Interviewer: How does an antibody grip a surface crowded with acidic side chains, which are costly to pull out of water, and offering few nonpolar footholds? That is the problem at this site on galactosyldiacylglycerol synthase from a Gemmatimonadota bacterium.

The target sequence is: MIELSDKNTNQPLGTIDDGELRFLVNELEEESETDRDYYVNADTIDMLEADGAPVSLITLFRRILGSQAEEGLEIKWRRV

The starting antibody Fv is: VH: EVQLVESGGGLVQPGGSLRLSCAASGFTFDNERPVWVRQAPGKGLEWVAFINHIGMYTYYADTMKGRFTISRDNSKNTLYLQMNSLRAEDTAVYYCTRMNVSNFTLSVWGQGTLVTVSS VL: DIQMTQSPSSLSASVGDRVTITCSASSSVYNVYWYQQKPGKSPKPWIYRFPEPNSGVPSRFSGSGSGTDFTLTISSLQPEDFATYYCQHYSAKESTFGQGTKVEIK

Predicted structure:
């Protein structure tokens, strides 16, 4: 399983499966590097949804951001 | 080094057509979200068209809908803009650029190719 | 499309002045992104995360705002800040630039 956490506070944010991680990496990877942290805001979520993201991933991110959707959040992941 | 190089600009009569190309080098084009932006001489920037990394989603500014077609060929690392029914107001430098998905800015720009639509 | 209106269209100011450029959206947007363009050059991303400037951007530049009204502030104008500045929105793959604000040094 893949654990998501807040990069700045280390607060746990939820878990995703390997398919969801693979989608996220393909969407957000820059310059062909494997990144483990991403800046996510409302524009990010809209882009992911328009590109066909799994509903469970979109639902999770909207819940994580809540009222912070415009400010965004830095999220990191690790395999647990 | 990362480069975008536009080509295919030139002089064309109103009602004519041109196909612009943008050759990408120094990075893997397959995961990129390229954008066409234009700038009329002495004027501001205008978003023209967007295509996502897999070619499934396209967006055009309202003034270009039905006349312009964006496409990509990942095997050639090339972005295209087919422009039909050209008008005098389409005269501009056309830039190829790419969107940085971490911050939604247009981070890499070509030098541009000039399209002049004149009788 | 959402329209982005910048004000002023141009301005002249002295070195050391505080300069404020505004960008108004025709309907609410999540974020606004700023670009600097010098004559004869391609635009550069300038501010991309509200309110933080891009890496390598002088700290005298800052962004603020939300909803429909956004600002770019230069706290102490320098000669190298002579340029045209553009705001841009992005929403559901749609994007629009403001018409630009030309900053000239007296």
């Amino acid at each position: 399983m893949i654990e998501l956490s807040d990069k700045n506070t280390n607060q746990p944010l939820g878990t995703i499966d390997d398919g969801e991680l693979r989608f996220l990496v393909n969407e957000l990877e820059e310059e062909s590097e494997t990144d483990r942290d991403y800046y996510v805001n409302a524009d990010t979520i809209d882009m992911l949804e328009a590109d066909g993201a799994p509903v469970s991933l979109i639902t999770l991110f909207r819940r994580i951001l809540g009222s912070q959707a415009e400010e965004g959040l830095e999220i990191k992941w690790r395999r647990v | 080094e990362v480069q975008l190089v536009e080509s295919g600009g030139g002089l064309v009569q109103p009602g004519g057509s041109l196909r612009l190309s943008c050759a990408a080098s120094g990075f893997t084009f397959d995961n990129e979200r390229p954008v066409w932006v234009r700038q009329a001489p002495g004027k501001g920037l205008e978003w023209v068209a967007f295509i996502n990394h897999i070619g499934m989603y396209t967006y055009y500014a309202d003034t270009m809908k039905g006349r312009f077609t964006i496409s990509r060929d990942n095997s050639k690392n090339t972005l295209y803009l087919q422009m039909n029914s050209l008008r005098a107001e389409d005269t501009a430098v056309y830039y190829c650029t790419r969107m940085n998905v971490s911050n939604f800015t247009l981070s890499v720009w070509g030098q541009g190719t000039l399209v002049t639509v004149s009788s | 499309d959402i329209q982005m209106t910048q004000s002023p269209s141009s301005l002249s100011a002295s070195v050391g002045d505080r300069v404020t450029i505004t960008c108004s959206a025709s309907s609410s947007v999540y974020n606004v992104y700023w670009y600097q363009q010098k004559p004869g050059k391609s635009p550069k991303p300038w501010i991309y995360r509200f309110p933080e400037p891009n890496s390598g951007v002088p700290s005298r530049f800052s962004g603020s705002g939300s909803g429909t009204d956004f600002t770019l502030t230069i706290s102490s104008l320098q000669p190298e800040d002579f340029a045209t500045y553009y705001c841009q929105h992005y929403s559901a793959k749609e994007s629009t630039f403001g018409q630009g604000t030309k900053v000239e040094i007296k």

Designer: Every structure and outcome here is computed, and none is measured. Numbering runs sequentially along each chain. At the start, heavy-chain R33 forms salt bridges with target E27 and D51, and joins heavy-chain V101 and F104 around target M47. Light-chain Y33 hydrogen-bonds to target D43, while light-chain R49 pairs with target E74.

Interviewer: What does heavy-chain F50Y, in CDR-H2, do?

Designer: The predicted effect is neutral. The phenylalanine has no steady target contact, and the tyrosine only grazes target D51, so the added hydroxyl seems to contribute little here. The starting sequence remains the working design.

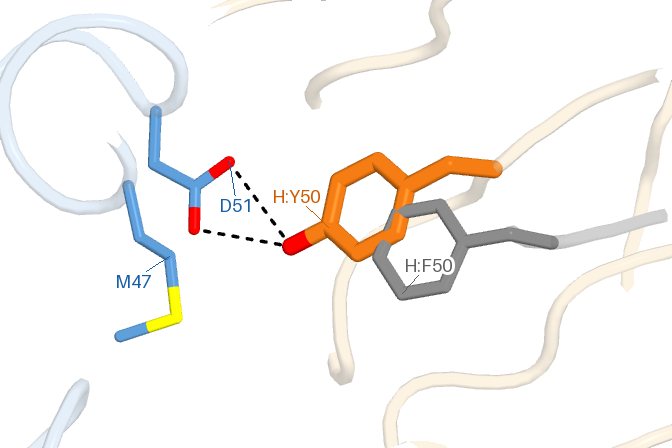
Heavy-chain F50Y near target M47 and D51, with the old side chain gray, the new one orange and target residues blue. In every panel, a dashed line is a polar contact in that particular model; the text goes by what most predictions agree on, which may be fewer bonds.

Interviewer: And heavy-chain R33I in CDR-H1, together with heavy-chain Y57L in CDR-H2?

Designer: This candidate is predicted to bind more weakly. Isoleucine cannot reproduce the arginine's salt bridges or its hydrogen bond to the backbone of target E27, and leucine replaces a ring resting against target D51. No reliable pose emerges, so either swap could be responsible. Neither is kept.

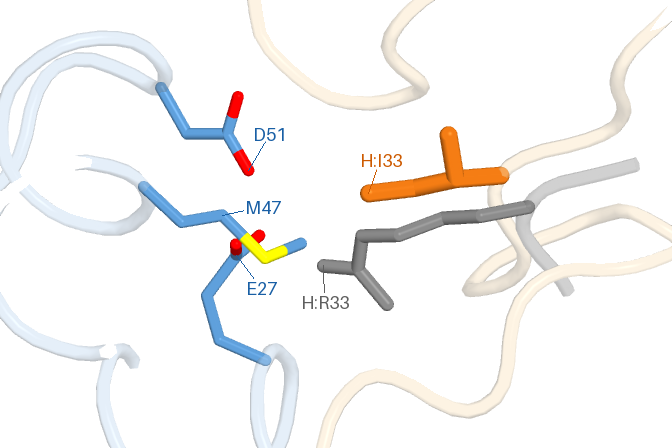
Heavy-chain R33I with target E27, M47 and D51.

Interviewer: What about its CDR-H1 neighbor, with heavy-chain E32H?

Designer: The modelled interface improves. The glutamate only brushes target E31, whereas histidine lies against target E30 and E31 and hydrogen-bonds to the latter. Heavy-chain N31 also gains a bond to the backbone of target E30. Removing a negative charge beside these acids plausibly lets the loop settle closer. The swap enters the working design.

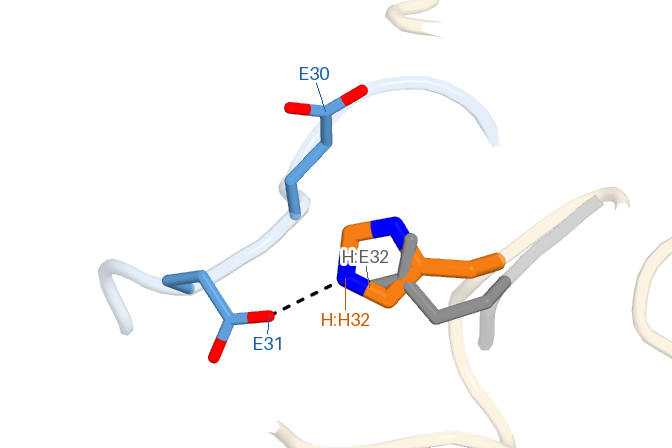
Heavy-chain E32H beside target E30 and E31.

Interviewer: How does heavy-chain G55F, in CDR-H2, fare?

Designer: The prediction is essentially unchanged. Glycine has no steady contact, and the ring just reaches target F23 and D51. Heavy-chain I54 and Y59 gain contacts, but heavy-chain R33 and H53 lose hydrogen bonds to target E27. That looks like an even trade, and glycine stays.

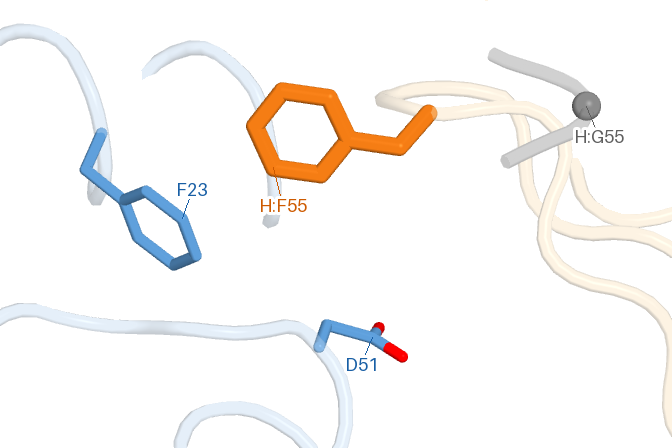
Heavy-chain G55F near target F23 and D51, with the old binder laid onto the new pose.

Interviewer: What happens with light-chain R49K, in CDR-L2?

Designer: It brings a predicted loss. In the current working design the arginine only skims target E70, and lysine similarly skims target E70 and E71. Light-chain Y30 loses its contact with target D43. These small changes explain little, but keeping the charge is apparently not enough, so arginine stays.

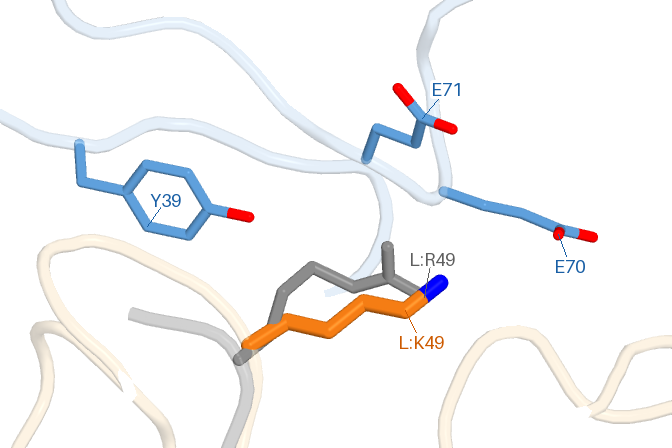
Light-chain R49K with target Y39, E70 and E71.

Interviewer: Suppose that loop takes both light-chain R49N and F50A.

Designer: The predicted effect is negative. The pair removes a positive charge near target E70 and a ring that leans on target Y39. Either could matter, but the candidate has no dependable pose to show which, and it is set aside.

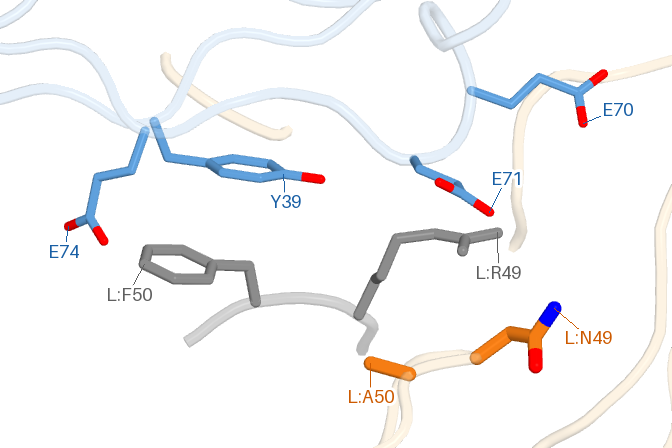
Light-chain R49N and F50A laid onto the earlier design's pose, near target Y39, E70, E71 and E74.

Interviewer: And light-chain N31G, in CDR-L1?

Designer: Binding is predicted to weaken. The asparagine makes only glancing contact with target N41, D43 and E70, and the glycine candidate cannot be placed with confidence. The contacts don't explain the loss, though glycine may loosen the loop. Asparagine is retained.

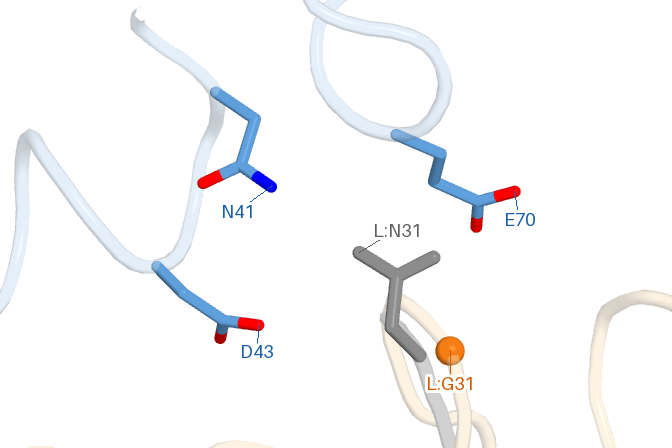
Light-chain N31G laid onto the earlier design's pose, near target N41, D43 and E70.

Interviewer: What comes of heavy-chain R33K with light-chain F50N?

Designer: A large predicted loss, with no trustworthy pose. Lysine keeps the charge but lacks the broad, branched tip that probably helps arginine span target E27 and D51. Asparagine gives up the aromatic surface against target Y39. The two effects can't be separated, and both swaps are dropped.

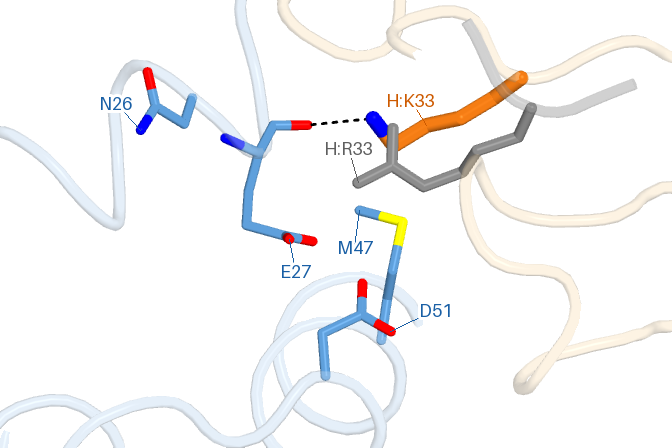
Heavy-chain R33K with target N26, E27, M47 and D51.

Interviewer: How about heavy-chain F50Y again, now with heavy-chain M99F in CDR-H3?

Designer: This candidate is predicted to bind more tightly. The tyrosine grazes target D51, and the phenylalanine, like the methionine before it, brushes target E30 and M47. The clearer changes lie elsewhere: light-chain Y33 gains a hydrogen bond to target N41, and light-chain N31 settles against target E70. Meanwhile heavy-chain N52 loses its bond to target D51, and light-chain Y30 leaves target D43.

The pair may subtly reseat the two chains. Heavy-chain F50Y alone is neutral in the starting design, but M99F is never isolated, so the credit goes to the pair. Both join the working design.

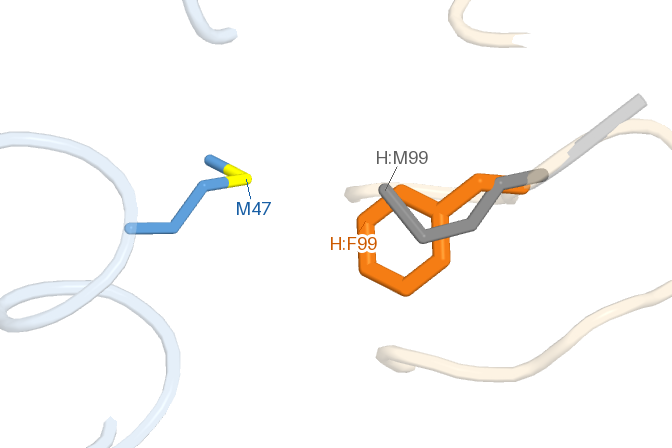
Heavy-chain M99F beside target M47.

Interviewer: Staying in CDR-H3, what about heavy-chain F99G and F104L?

Designer: The modelled interface deteriorates sharply. Heavy-chain F104 covers target D43, T44 and M47, while leucine reaches only D43. Glycine gives up the light contacts at position 99, and other heavy-chain contacts with target N26 and E30 disappear. Shrinking both side chains probably leaves target M47 poorly enclosed. Both rings stay.

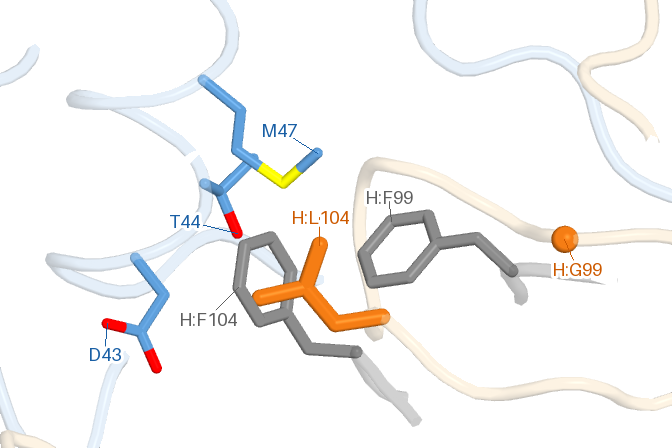
Heavy-chain F99G and F104L with target D43, T44 and M47.

Interviewer: What does light-chain Y33F do in CDR-L1?

Designer: The predicted effect is strongly negative. Tyrosine hydrogen-bonds to target N41 and D43, whereas phenylalanine merely grazes D43. Light-chain contacts with target E70 and E74 also go, and new CDR-H2 contacts don't compensate. Since only the hydroxyl is removed, it probably anchors this side of the interface. Tyrosine is kept.

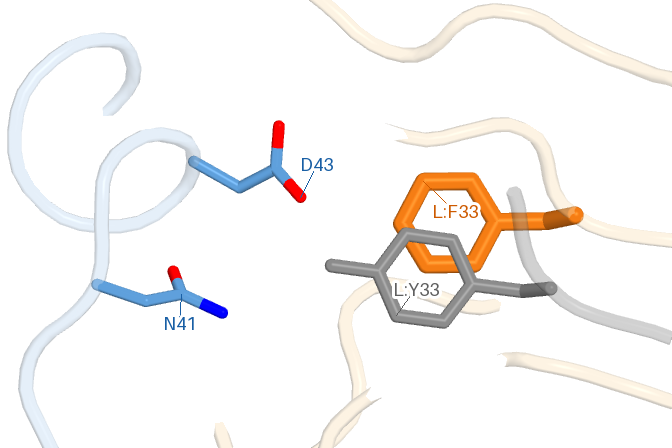
Light-chain Y33F beside target N41 and D43.

Interviewer: And light-chain Y33H?

Designer: That is a predicted loss too, though a less severe one. Histidine has no steady target contact, and the light chain loses contacts with target E70, E71 and E74 while CDR-H2 gains some. Histidine can form hydrogen bonds, but is probably too short to replace the tyrosine's. The working design stands.

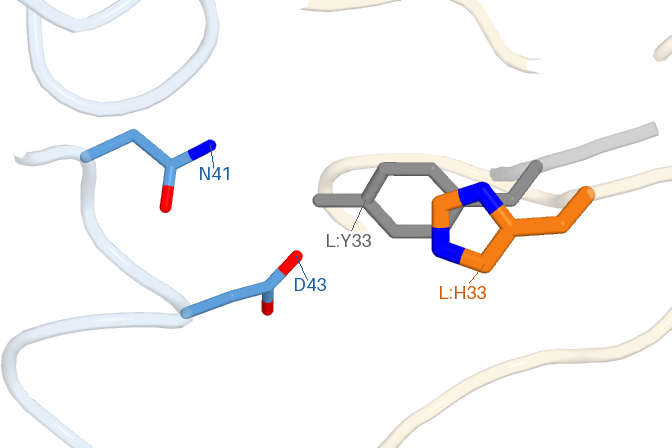
Light-chain Y33H beside target N41 and D43.

Interviewer: What follows from heavy-chain Y57A with light-chain F50T?

Designer: The candidate is predicted to bind much more weakly. The tyrosine rests on target D51 and the phenylalanine on target Y39 and E74, and neither smaller replacement holds a steady contact. The pose shifts, exchanging several other contacts. The rings may brace opposite sides of the site, though their separate shares are unknown. Neither swap is carried forward.

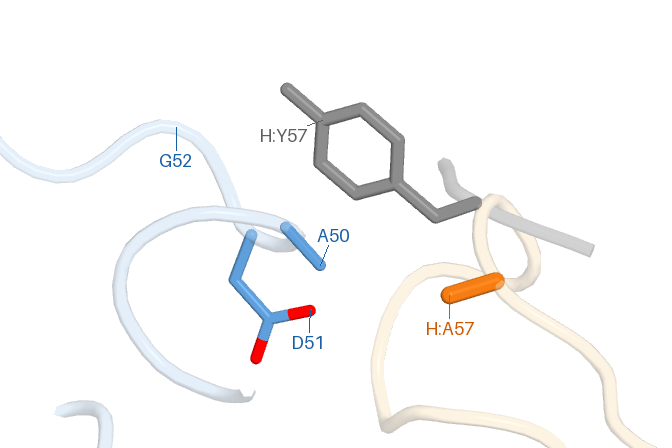
Heavy-chain Y57A with target A50, D51 and G52.

Interviewer: How do heavy-chain F104I and light-chain N31R do together?

Designer: They give a large predicted loss and no reliable pose. Isoleucine replaces the ring lying over target D43, T44 and M47, and arginine replaces an asparagine that now hydrogen-bonds to the backbone of target E70. Extra positive charge apparently guarantees nothing on this acidic surface, although either swap could be at fault. Both are discarded.

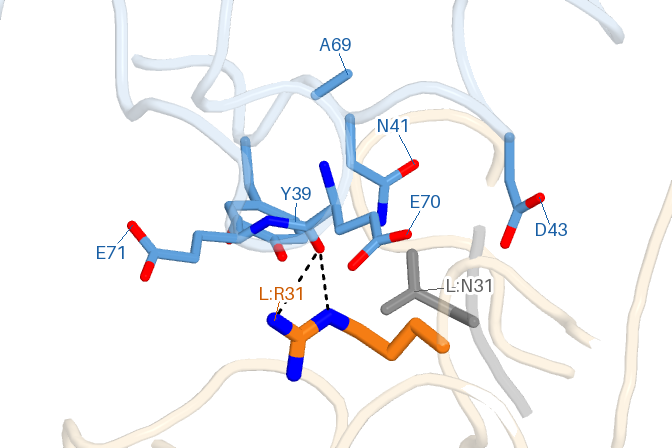
Light-chain N31R among target Y39, N41, D43, A69, E70 and E71.

Interviewer: Back in CDR-H1, what about heavy-chain H32R?

Designer: Predicted binding holds about level. Histidine now lies against target E30. Arginine contacts both target E30 and E31 and bonds to the backbone of E30, but heavy-chain N31 loses its own bond to that backbone. One bond seems to substitute for the other, and histidine stays.

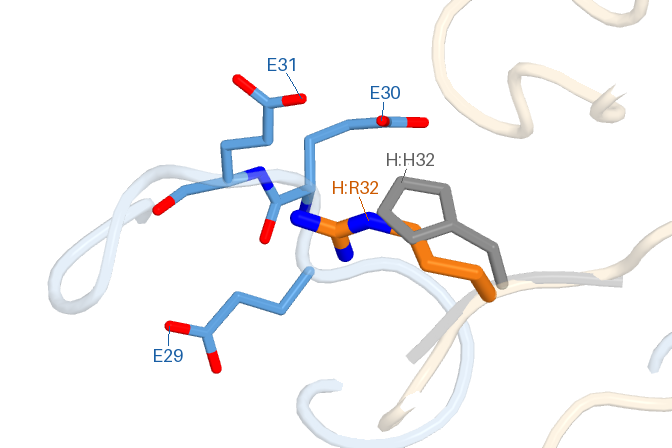
Heavy-chain H32R near target E29, E30 and E31.

Interviewer: And heavy-chain H53Q with heavy-chain Y59G, both in CDR-H2?

Designer: The modelled interface improves greatly. Histidine bonds to the backbone of target N26, while glutamine bonds to the backbones of both N26 and E27 and still rests against E27. Glycine removes a tyrosine that only skims target A50. Heavy-chain Y50 gains a hydrogen bond to target D51, although heavy-chain R33 loses its bond to the backbone of target E27.

The flexible amide may fit that backbone better, and removing the ring may give its neighbors room, but neither swap is tested alone. Both enter the working design.

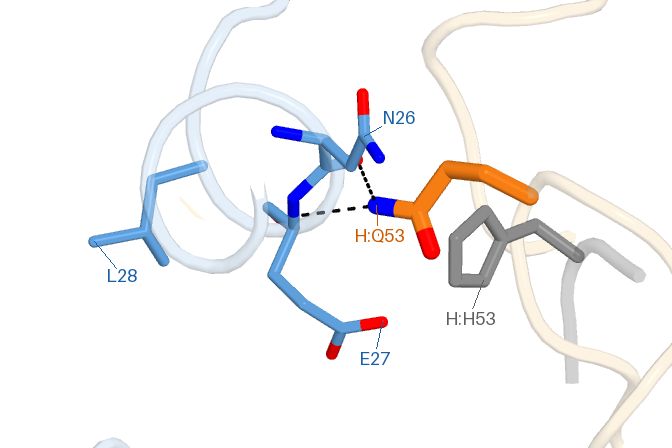
Heavy-chain H53Q with target N26, E27 and L28.

Interviewer: What about heavy-chain G55F combined with light-chain A92S, in CDR-L3?

Designer: The predicted effect is negative. Neither glycine nor phenylalanine holds a steady contact here. Serine keeps alanine's faint contacts with target M47 and A50, but not D46. Heavy-chain Y57 loses its bond to the backbone of target D51, while heavy-chain N52 gains a bond to that residue. The contacts offer no clear cause, and neither swap is kept.

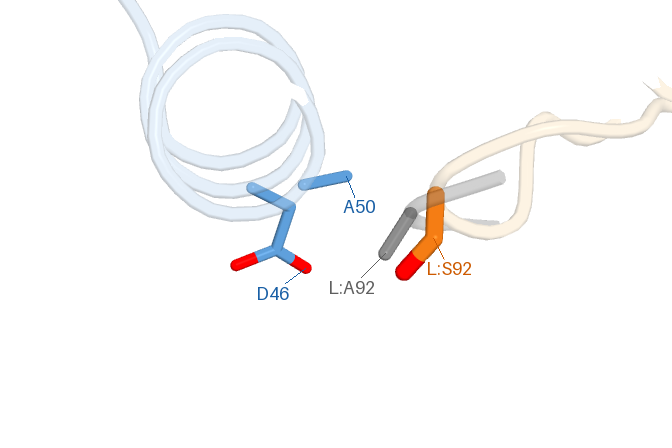
Light-chain A92S near target D46 and A50.

Interviewer: Which design comes out best overall?

Designer: The one carrying heavy-chain E32H, F50Y, H53Q, Y59G and M99F, with the light chain unchanged. It is predicted to bind far more tightly than the start, and its interface is modelled with confidence.

Its sequence is: VH: EVQLVESGGGLVQPGGSLRLSCAASGFTFDNHRPVWVRQAPGKGLEWVAYINQIGMYTGYADTMKGRFTISRDNSKNTLYLQMNSLRAEDTAVYYCTRFNVSNFTLSVWGQGTLVTVSS VL: DIQMTQSPSSLSASVGDRVTITCSASSSVYNVYWYQQKPGKSPKPWIYRFPEPNSGVPSRFSGSGSGTDFTLTISSLQPEDFATYYCQHYSAKESTFGQGTKVEIK

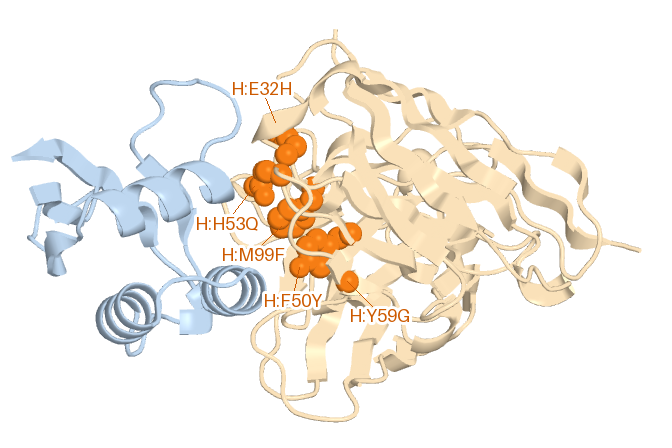
The whole final complex, with the target pale blue, the binder pale orange and side chains that differ from the start as orange spheres.

Interviewer: So what does this target want from a binder?

Designer: The predictions favor well-placed hydrogen-bond donors around a covered nonpolar patch. The clearest case is light-chain Y33, whose hydroxyl reaches target N41 and D43. Beside target E30 and E31, heavy-chain position 32 does better with histidine than glutamate, and arginine serves about as well as histidine.

Paired swaps, which are less conclusive, favor heavy-chain R33 and Y50 at target D51, heavy-chain Q53 along the backbone of target N26 and E27 together with heavy-chain G59, and the rings of heavy-chain F99 and F104 over target M47. They also favor aromatic flanks at heavy-chain Y57 and light-chain F50.

The predictions argue against shrinking those rings, replacing light-chain Y33, cutting light-chain N31 back to glycine, or treating lysine as equivalent to light-chain R49. Even on so acidic a surface, a side chain's reach and shape appear to count alongside its charge.